This site on the outer-membrane lipoprotein LolB posed a mixed chemical problem: a binder had to cover aromatic and aliphatic side chains on strands and loops while accommodating charges of both signs among them.

Target sequence: MLNVIDFLGKAFTAEEDGSFIRTTIEGDEGHGLYSHHIEARNGLWQMNLDGNGVVQTIFLQVDPKSSLPFGLEAGMAPRDVLARFGIPDKKGDEQVNKLLGKYGPWMRFDREAMSIHVEFHADSHLLKQITIMLPEVAP

Starting 67-residue minibinder: MTVIRPEYEGDKVRAKVEVFNDKGIRIARVTLFITRKELEELLEDEDSIDFDPWGWWQRLRRLRKRR

Here is the predicted structure of the unmutated complex.
């Protein structure tokens, strides 16, 4: 399996082998932070790339059978993540938008090399998604 | 901060959604082709969008893909 987290902050140079799809994100000419989106065909990861092809953000979808970074595991609840990562730098409760649906609780943990964001399912509060980003582009 | 800039085209809206972090850097952008009612639904809970742009940005992208 491609270890996608190793690409953070680097040019995405993986050989085209049919395992992912690259699309252009609409951006200002030469001025947008994200210009391209890479999406795994298996649905387990995505990346946003800048205009130079450098990986700025990596999204990891939690699947019961997938290996997750940082010692995270499918089935973790917020207390499990807190026990591993400590106090979050930012967090939010479950939210609802009429158009976009439910968004579960989330936490962000800022580190020297990256910022790590975790989102939980709105109903079960089990780990749903992990997002890794360069520190300066953290929301 | 999420900025939504609608452009009305007859019965439809072309809505540019841009996400800026606390440093003022635009970190994501998506253009939606939605109805006026869908725009109203999106904006009704506007504060929720500003809390976690990554969660909402992916949902915005999914909405675009349905079209």
């Amino acid at each position: 399996m491609l270890n996608v987290i190793d690409f953070l902050g680097k040019a995405f140079t993986a050989e085209e082998d049919g395992s992912f799809i690259r699309t252009t994100i609409e951006g200002d000419e030469g001025h947008g932070l994200y210009s391209h989106h890479i999406e795994a065909r298996n649905g387990l990861w995505q990346m946003n790339l800048d205009g130079n092809g450098v990986v700025q953000t990596i999204f990891l979808q939690v699947d019961p059978k997938s290996s997750l970074p940082f010692g995270l595991e499918a089935g973790m609840a917020p207390r499990d993540v807190l026990a591993r990562f400590g106090i979050p730098d930012k967090k939010g409760d479950e939210q609802v938008n009429k158009l976009l649906g439910k968004y579960g609780p989330w936490m962000r943990f800022d580190r020297e090399a990256m910022s790590i964001h975790v989102e939980f399912h709105a109903d079960s509060h089990l780990l749903k998604q992990i997002t890794i980003m360069l520190p300066e582009v953290a929301p | 901060m999420t900025v939504i800039r609608p452009e009305y085209e007859g019965d439809k809206v072309r809505a540019k959604v841009e996400v800026f972090n606390d440093k003022g850097i635009r970190i994501a952008r998506v253009t939606l082709f939605i109805t006026r009612k869908e725009l109203e639904e999106l904006l009704e809970d506007e504060d929720s969008i500003d809390f976690d742009p990554w969660g909402w940005w992916q949902r915005l992208r999914r909405l675009r893909k349905r079209r």

All structures and outcomes here were computational predictions, and none was checked by experiment. Each step made swaps in the best binder so far, called the parent.

## Step 1

The swaps were isoleucine 27 to glutamine, glutamate 44 to lysine and aspartate 45 to glutamine. The isoleucine had touched target Leu33, Val137 and Pro139, and both acids target Lys98. When assessed, the binder was predicted to fall far below the parent. No reliable pose emerged, possibly reflecting lost nonpolar contact and repulsion from Lys98.

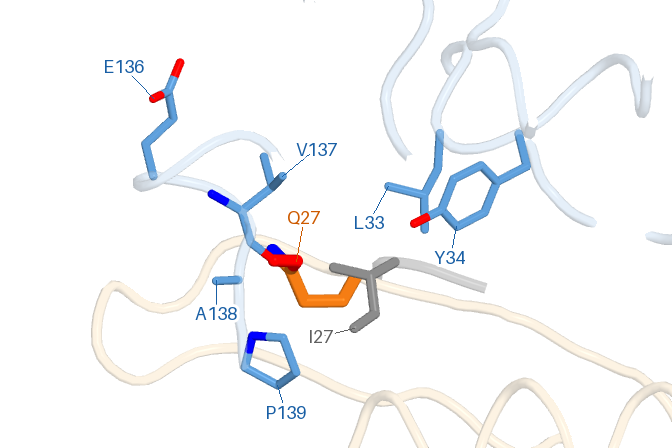
Isoleucine 27 (gray) to glutamine (orange), with target Leu33, Val137 and Pro139 (blue). Only one of the repeated predictions is pictured each time, with dashes for its possible hydrogen bonds; the discussion ignores those that don't recur across predictions.

## Step 2

This step changed leucine 42 to isoleucine, aspartate 52 to phenylalanine and tryptophan 56 to serine. The leucine and tryptophan had contacted target Leu100; the aspartate had hydrogen-bonded to target Tyr103 and His117. With this variant, predicted binding loosened. The pose was uncertain, leaving the cause open.

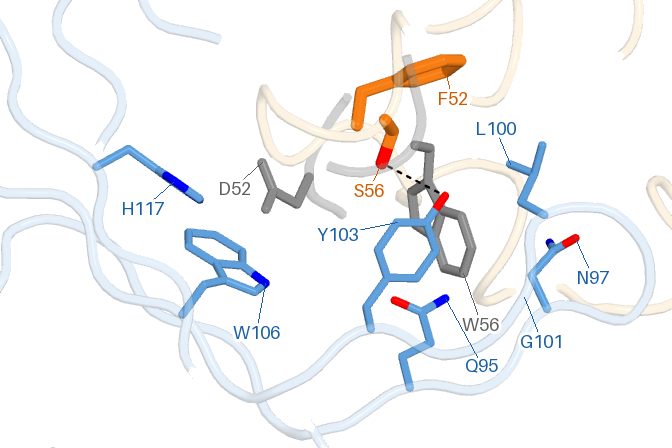
Tryptophan 56 to serine and aspartate 52 to phenylalanine, with target Leu100, Tyr103 and His117.

## Step 3

Next came arginine 29 to histidine, glutamate 38 to leucine and arginine 59 to tyrosine. Respectively, these had grazed target Asp28, touched Leu99 and paired with Glu119 near Lys128. Once the swaps were introduced, the modelled interaction weakened sharply, with no dependable pose to explain why.

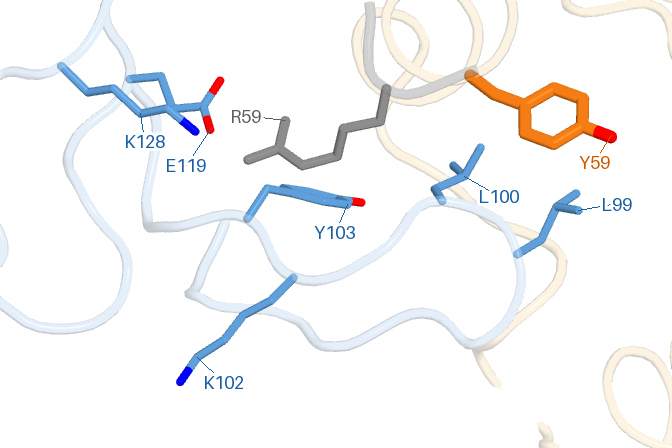
Arginine 59 to tyrosine, with target Glu119 and Lys128.

## Step 4

Arginine 59 to leucine accompanied leucine 63 to isoleucine and lysine 65 to histidine. Their target partners had included Glu119, Leu99 and Glu39, respectively. The binder was predicted to underperform the parent greatly. It could not be placed reliably, perhaps because two salt bridges were removed.

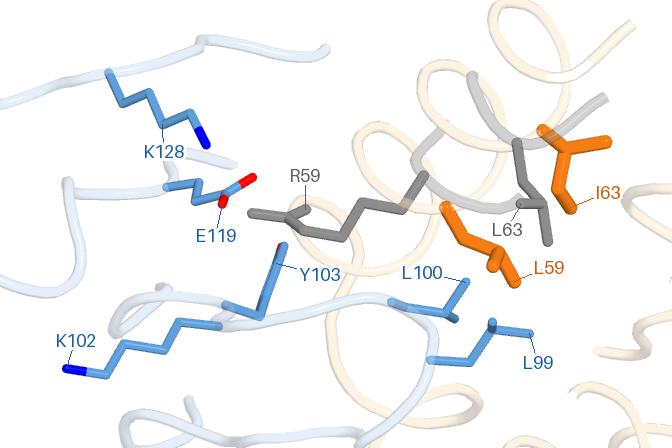
Arginine 59 to leucine and leucine 63 to isoleucine, overlaid on the parent's pose by target Leu99 and Glu119.

## Step 5

The swaps were aspartate 52 to leucine, arginine 59 to phenylalanine and lysine 65 to tyrosine, replacing partners of target His117, Glu119 and Glu39. This variant was expected to bind far more loosely. Its pose was unresolved; bulky uncharged groups probably could not replace the polar links.

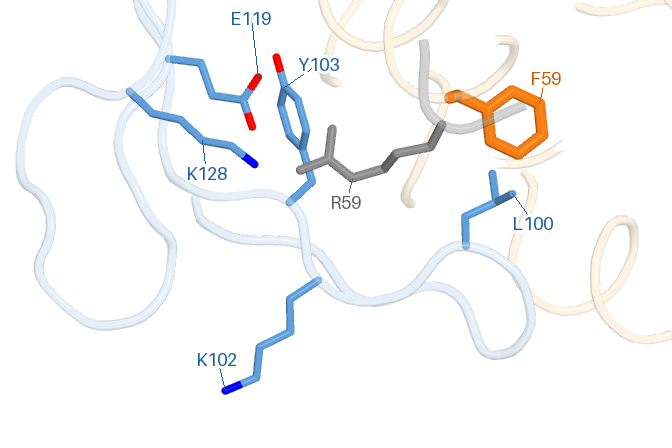
Arginine 59 to phenylalanine, overlaid on the parent's pose by target Tyr103 and Glu119.

## Step 6

This step combined arginine 29 to alanine, beside target Asp28, with tryptophan 56 to phenylalanine and arginine 59 to glutamate, both in the third helix against target Leu100 and Tyr103. The modelled interaction strengthened, and the swaps were kept. Binder Ala29 met target Tyr34, the phenylalanine retained Leu100, and the glutamate formed a salt bridge with target Lys128. Turning repulsion into attraction plausibly helped, although no swap was isolated.

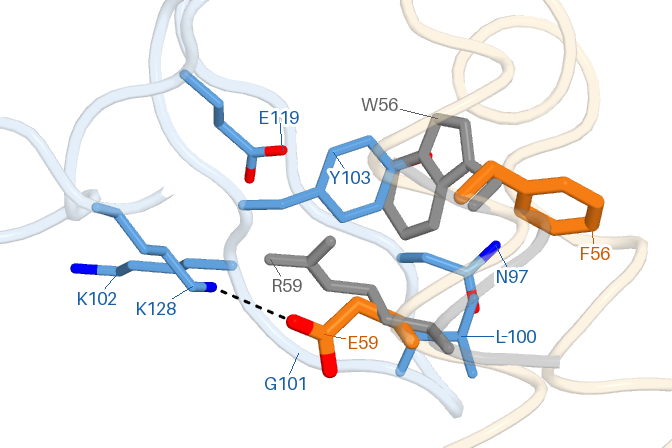
Arginine 59 to glutamate and tryptophan 56 to phenylalanine, with target Leu100 and Lys128.

## Step 7

Next were threonine 2 to valine, arginine 14 to lysine and phenylalanine 51 to methionine. Only the phenylalanine had steadily engaged the target, at Gln95 and Trp106. The binder was predicted to outperform the parent and replaced it. Methionine merely brushed those residues, so contacts did not explain the gain.

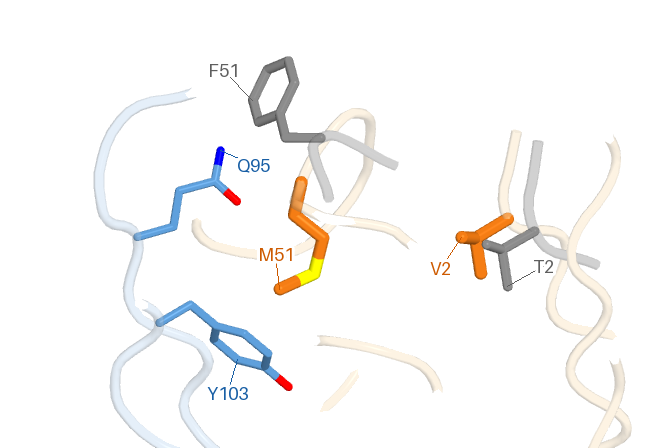
Phenylalanine 51 to methionine and threonine 2 to valine, with target Gln95 and Tyr103.

## Step 8

The swaps were valine 19 to alanine, off the interface; glutamate 41 to aspartate, against target Lys98 and Leu99; and glycine 55 to alanine, near target Tyr103. Predicted binding became much looser. Aspartate kept both contacts, but packing elsewhere against target Leu33, Tyr34 and Val137 disappeared, suggesting a shifted fit.

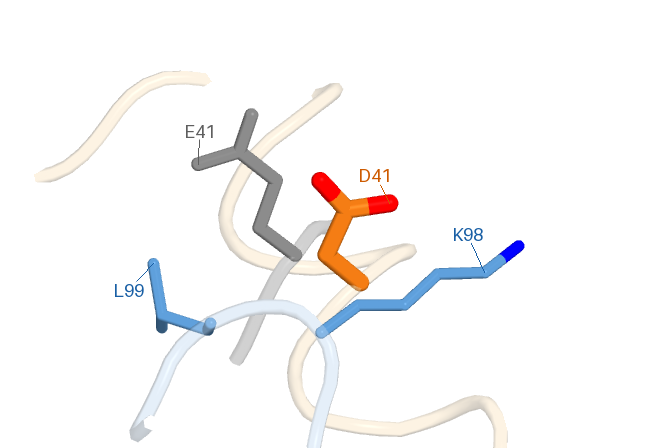
Glutamate 41 to aspartate, with target Lys98 and Leu99.

## Step 9

The third helix received arginine 62 to asparagine and lysine 65 to arginine. The original arginine had lain near target Lys128, and the lysine had paired with target Glu39. The computed interaction strengthened, and both swaps were carried forward. Binder Arg65 kept the salt bridge, while binder Arg26 and Ala29 gained backbone hydrogen bonds. Relieving repulsion from Lys128 may have contributed.

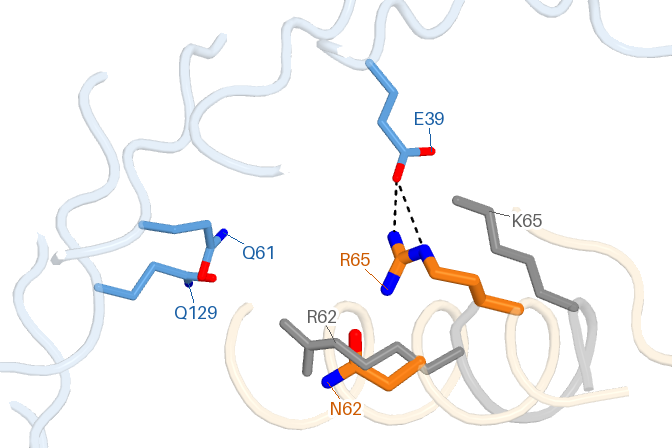
Lysine 65 to arginine and arginine 62 to asparagine, with target Glu39 and Gln129.

## Step 10

Alanine 28 to glycine, in the third strand near target Tyr34, accompanied glutamate 44 to aspartate, which altered a salt-bridge partner of target Lys98. The binder was predicted to trail the parent badly. The bridge survived, but hydrogen bonds to target Leu33, Tyr34 and Val137 were lost, perhaps because glycine loosened the strand.

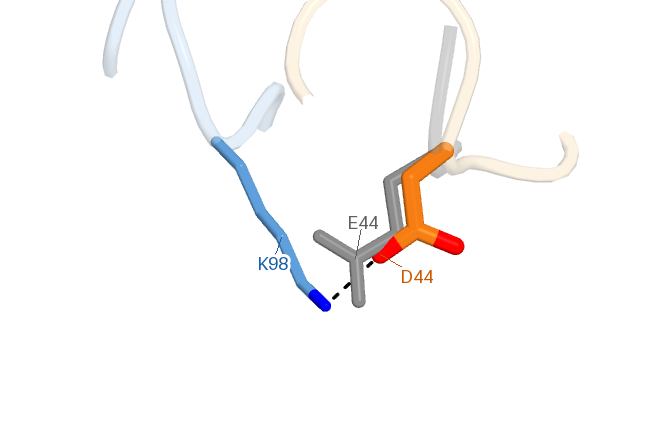
Glutamate 44 to aspartate, with target Lys98.

## Step 11

This step changed isoleucine 25 to glutamine, glycine 55 to alanine and arginine 65 to lysine. The isoleucine had covered target Gly32 and Leu33, and the arginine had paired with target Glu39. The variant was expected to bind much more loosely. That pairing persisted, but binder Arg26 exchanged hydrogen-bond partners, suggesting a rearranged loop.

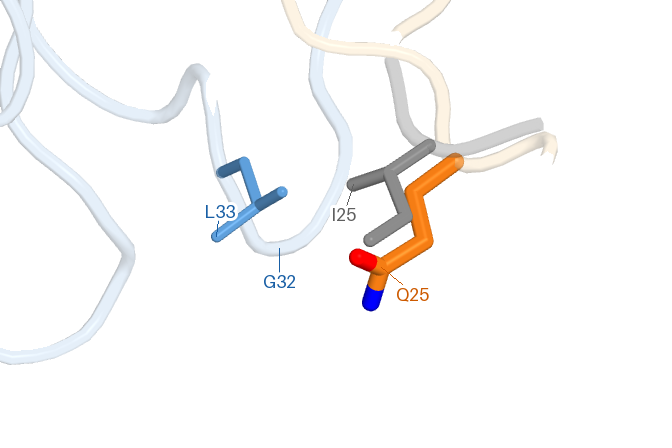
Isoleucine 25 to glutamine, with target Gly32 and Leu33.

## Step 12

Isoleucine 25 to glutamine and glycine 55 to alanine, beside target Leu33 and Tyr103 respectively, were then tried as a pair. The modelled interaction weakened greatly, and glutamine made no lasting contact. The previous loss therefore had not required the swap at position 65.

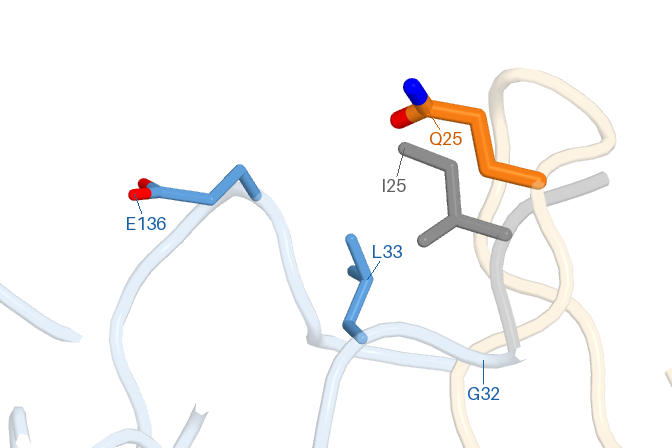
Isoleucine 25 to glutamine, with target Gly32, Leu33 and Glu136.

## Step 13

The swaps were alanine 29 to valine, glutamate 59 to glutamine and arginine 61 to lysine, replacing partners of target Tyr34, Lys128 and Glu39, respectively. Predicted performance fell far below the parent's. Valine touched target Ile25 instead, and both salt bridges vanished, probably costing more than glutamine's new hydrogen bonds repaid.

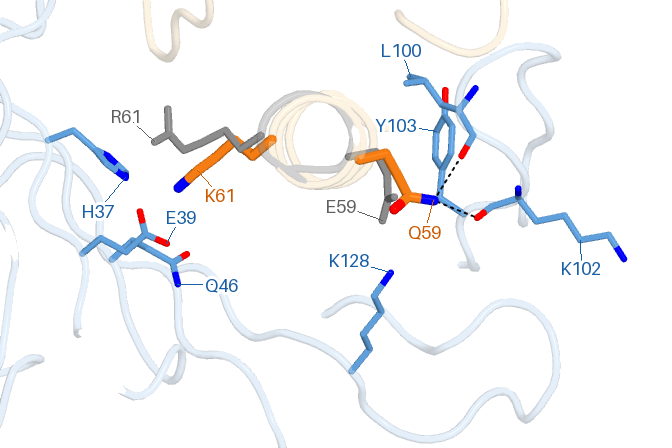
Glutamate 59 to glutamine and arginine 61 to lysine, with target His37, Glu39 and Lys128.

## Step 14

Alanine 28 to glycine, near target Tyr34, was paired with aspartate 50 to lysine, off the interface. Predicted binding loosened greatly. Hydrogen bonds to target Tyr34 and Val137 were again lost, consistent with an overly flexible strand.

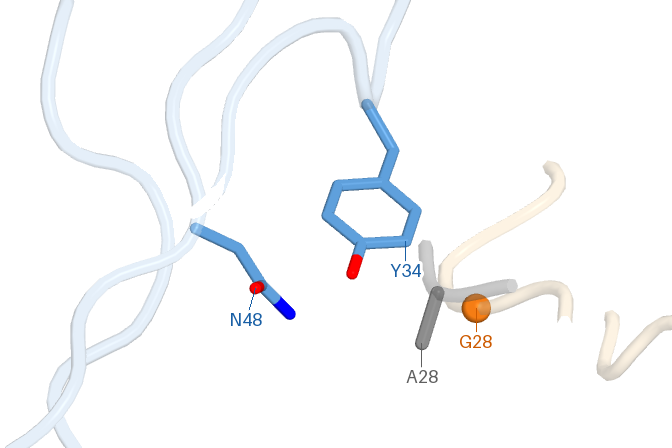
Alanine 28 to glycine, with target Tyr34 and Asn48.

## Step 15

Aspartate 50 to lysine was combined with arginine 64 to lysine and arginine 65 to lysine. Only the last position had a steady partner, target Glu39. The computed interaction weakened. That salt bridge remained and binder Leu63 left target Leu100, but the cause was unclear.

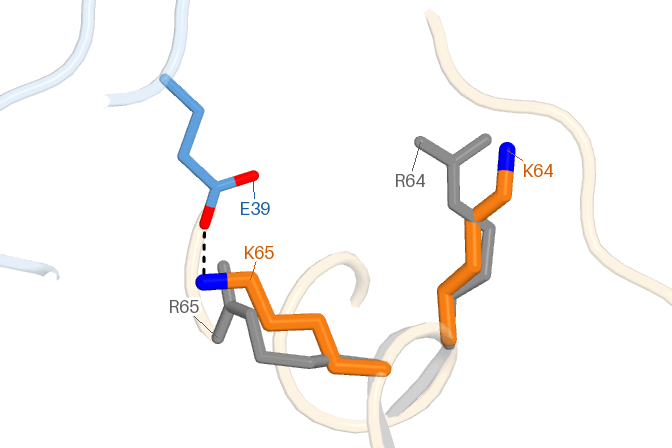
Arginine 65 to lysine and arginine 64 to lysine, with target Glu39.

## Step 16

This step introduced isoleucine 25 to glutamine, alanine 28 to glycine and tryptophan 54 to leucine. The tryptophan had spanned a target patch including Thr57, Phe59, Met133 and Pro139. The binder was predicted to underperform the parent severely. Leucine reached only target Tyr34, Met133 and Pro139. It was probably too small, although both companion swaps had also appeared in weaker designs.

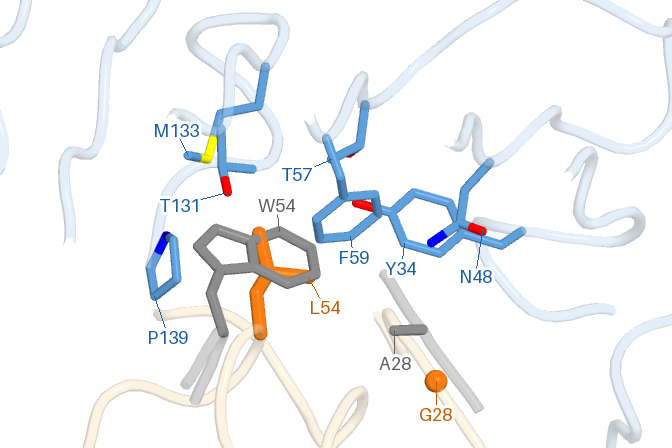
Tryptophan 54 to leucine and alanine 28 to glycine, with target Tyr34, Phe59 and Met133.

## Step 17

Next came isoleucine 25 to valine, arginine 26 to glutamate and arginine 61 to lysine. The isoleucine had touched target Leu33, and the arginines had paired with target Asp28 and Glu39. The variant was expected to bind far less tightly. Valine retained Leu33, but both bridges disappeared, and glutamate likely suited the acidic target loop poorly.

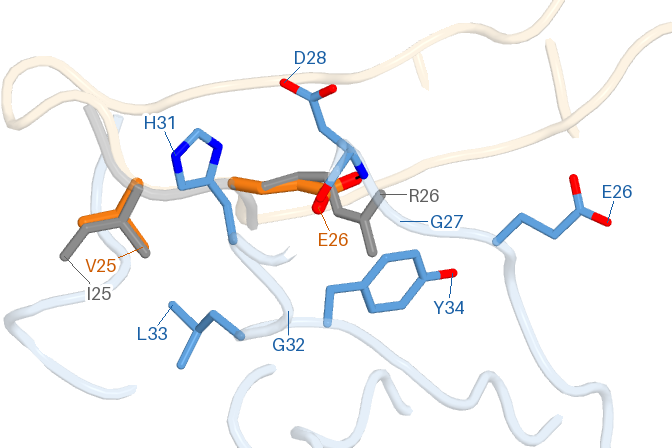
Arginine 26 to glutamate and isoleucine 25 to valine, with target Asp28 and Leu33.

## Step 18

The swaps were glutamate 18 to alanine, off the interface; tryptophan 54 to histidine, over target Phe59 and Met133; and phenylalanine 56 to threonine, against target Leu100. The modelled interaction weakened sharply. No trustworthy pose remained, plausibly because smaller polar groups covered these nonpolar surfaces poorly.

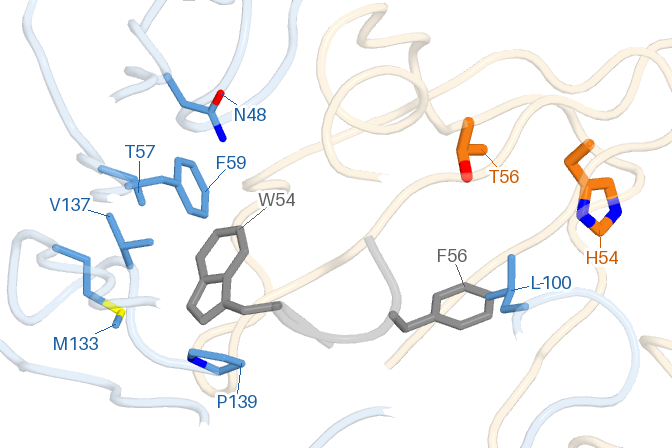
Tryptophan 54 to histidine and phenylalanine 56 to threonine, overlaid on the parent's pose by target Phe59, Leu100 and Met133.

## Step 19

Arginine 26 to leucine, phenylalanine 56 to alanine and glutamate 59 to isoleucine replaced partners of target Asp28, Leu100 and Lys128, respectively. The binder was predicted to fare far worse than the parent. Its placement was uncertain, perhaps from losing two salt bridges and an aromatic contact together.

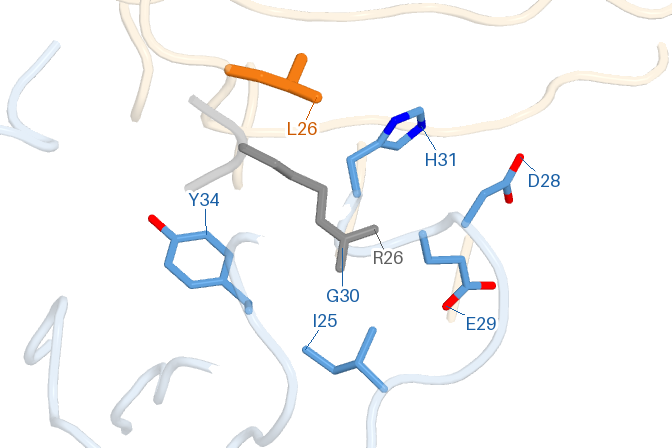
Arginine 26 to leucine, with target Asp28 and Tyr34.

## What the predictions favored

The best design arose in step 9 and included the swaps from steps 6 and 7. It was predicted to be far better than the start, with a confidently modelled interface.

Final sequence: MVVIRPEYEGDKVKAKVEVFNDKGIRIAAVTLFITRKELEELLEDEDSIDMDPWGFWQELRNLRRRR

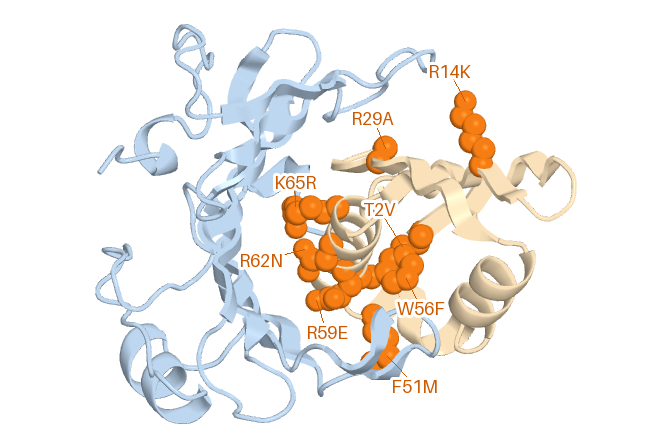
The final complex, with the target pale blue, the binder pale orange and changed side chains as orange spheres.

Because swaps came in groups, preferences at single positions remained inferences. The predictions favored a nonpolar center, with binder Trp54 across target Phe59, Met133 and Pro139, and binder Leu42, Phe56, Leu60 and Leu63 around target Leu99 and Leu100. Around it they favored complementary charges: binder Arg26 for target Asp28, binder Glu59 for target Lys128, and binder Arg61 and Arg65 for target Glu39. Along target Leu33 and Tyr34, they preferred a binder with nonpolar Ile25 and alanines at 28 and 29. Choices to avoid in the binder were positive charge facing target Lys128, small or polar replacements at 54 and 56, glutamine at 25, glycine at 28 and possibly alanine at 55.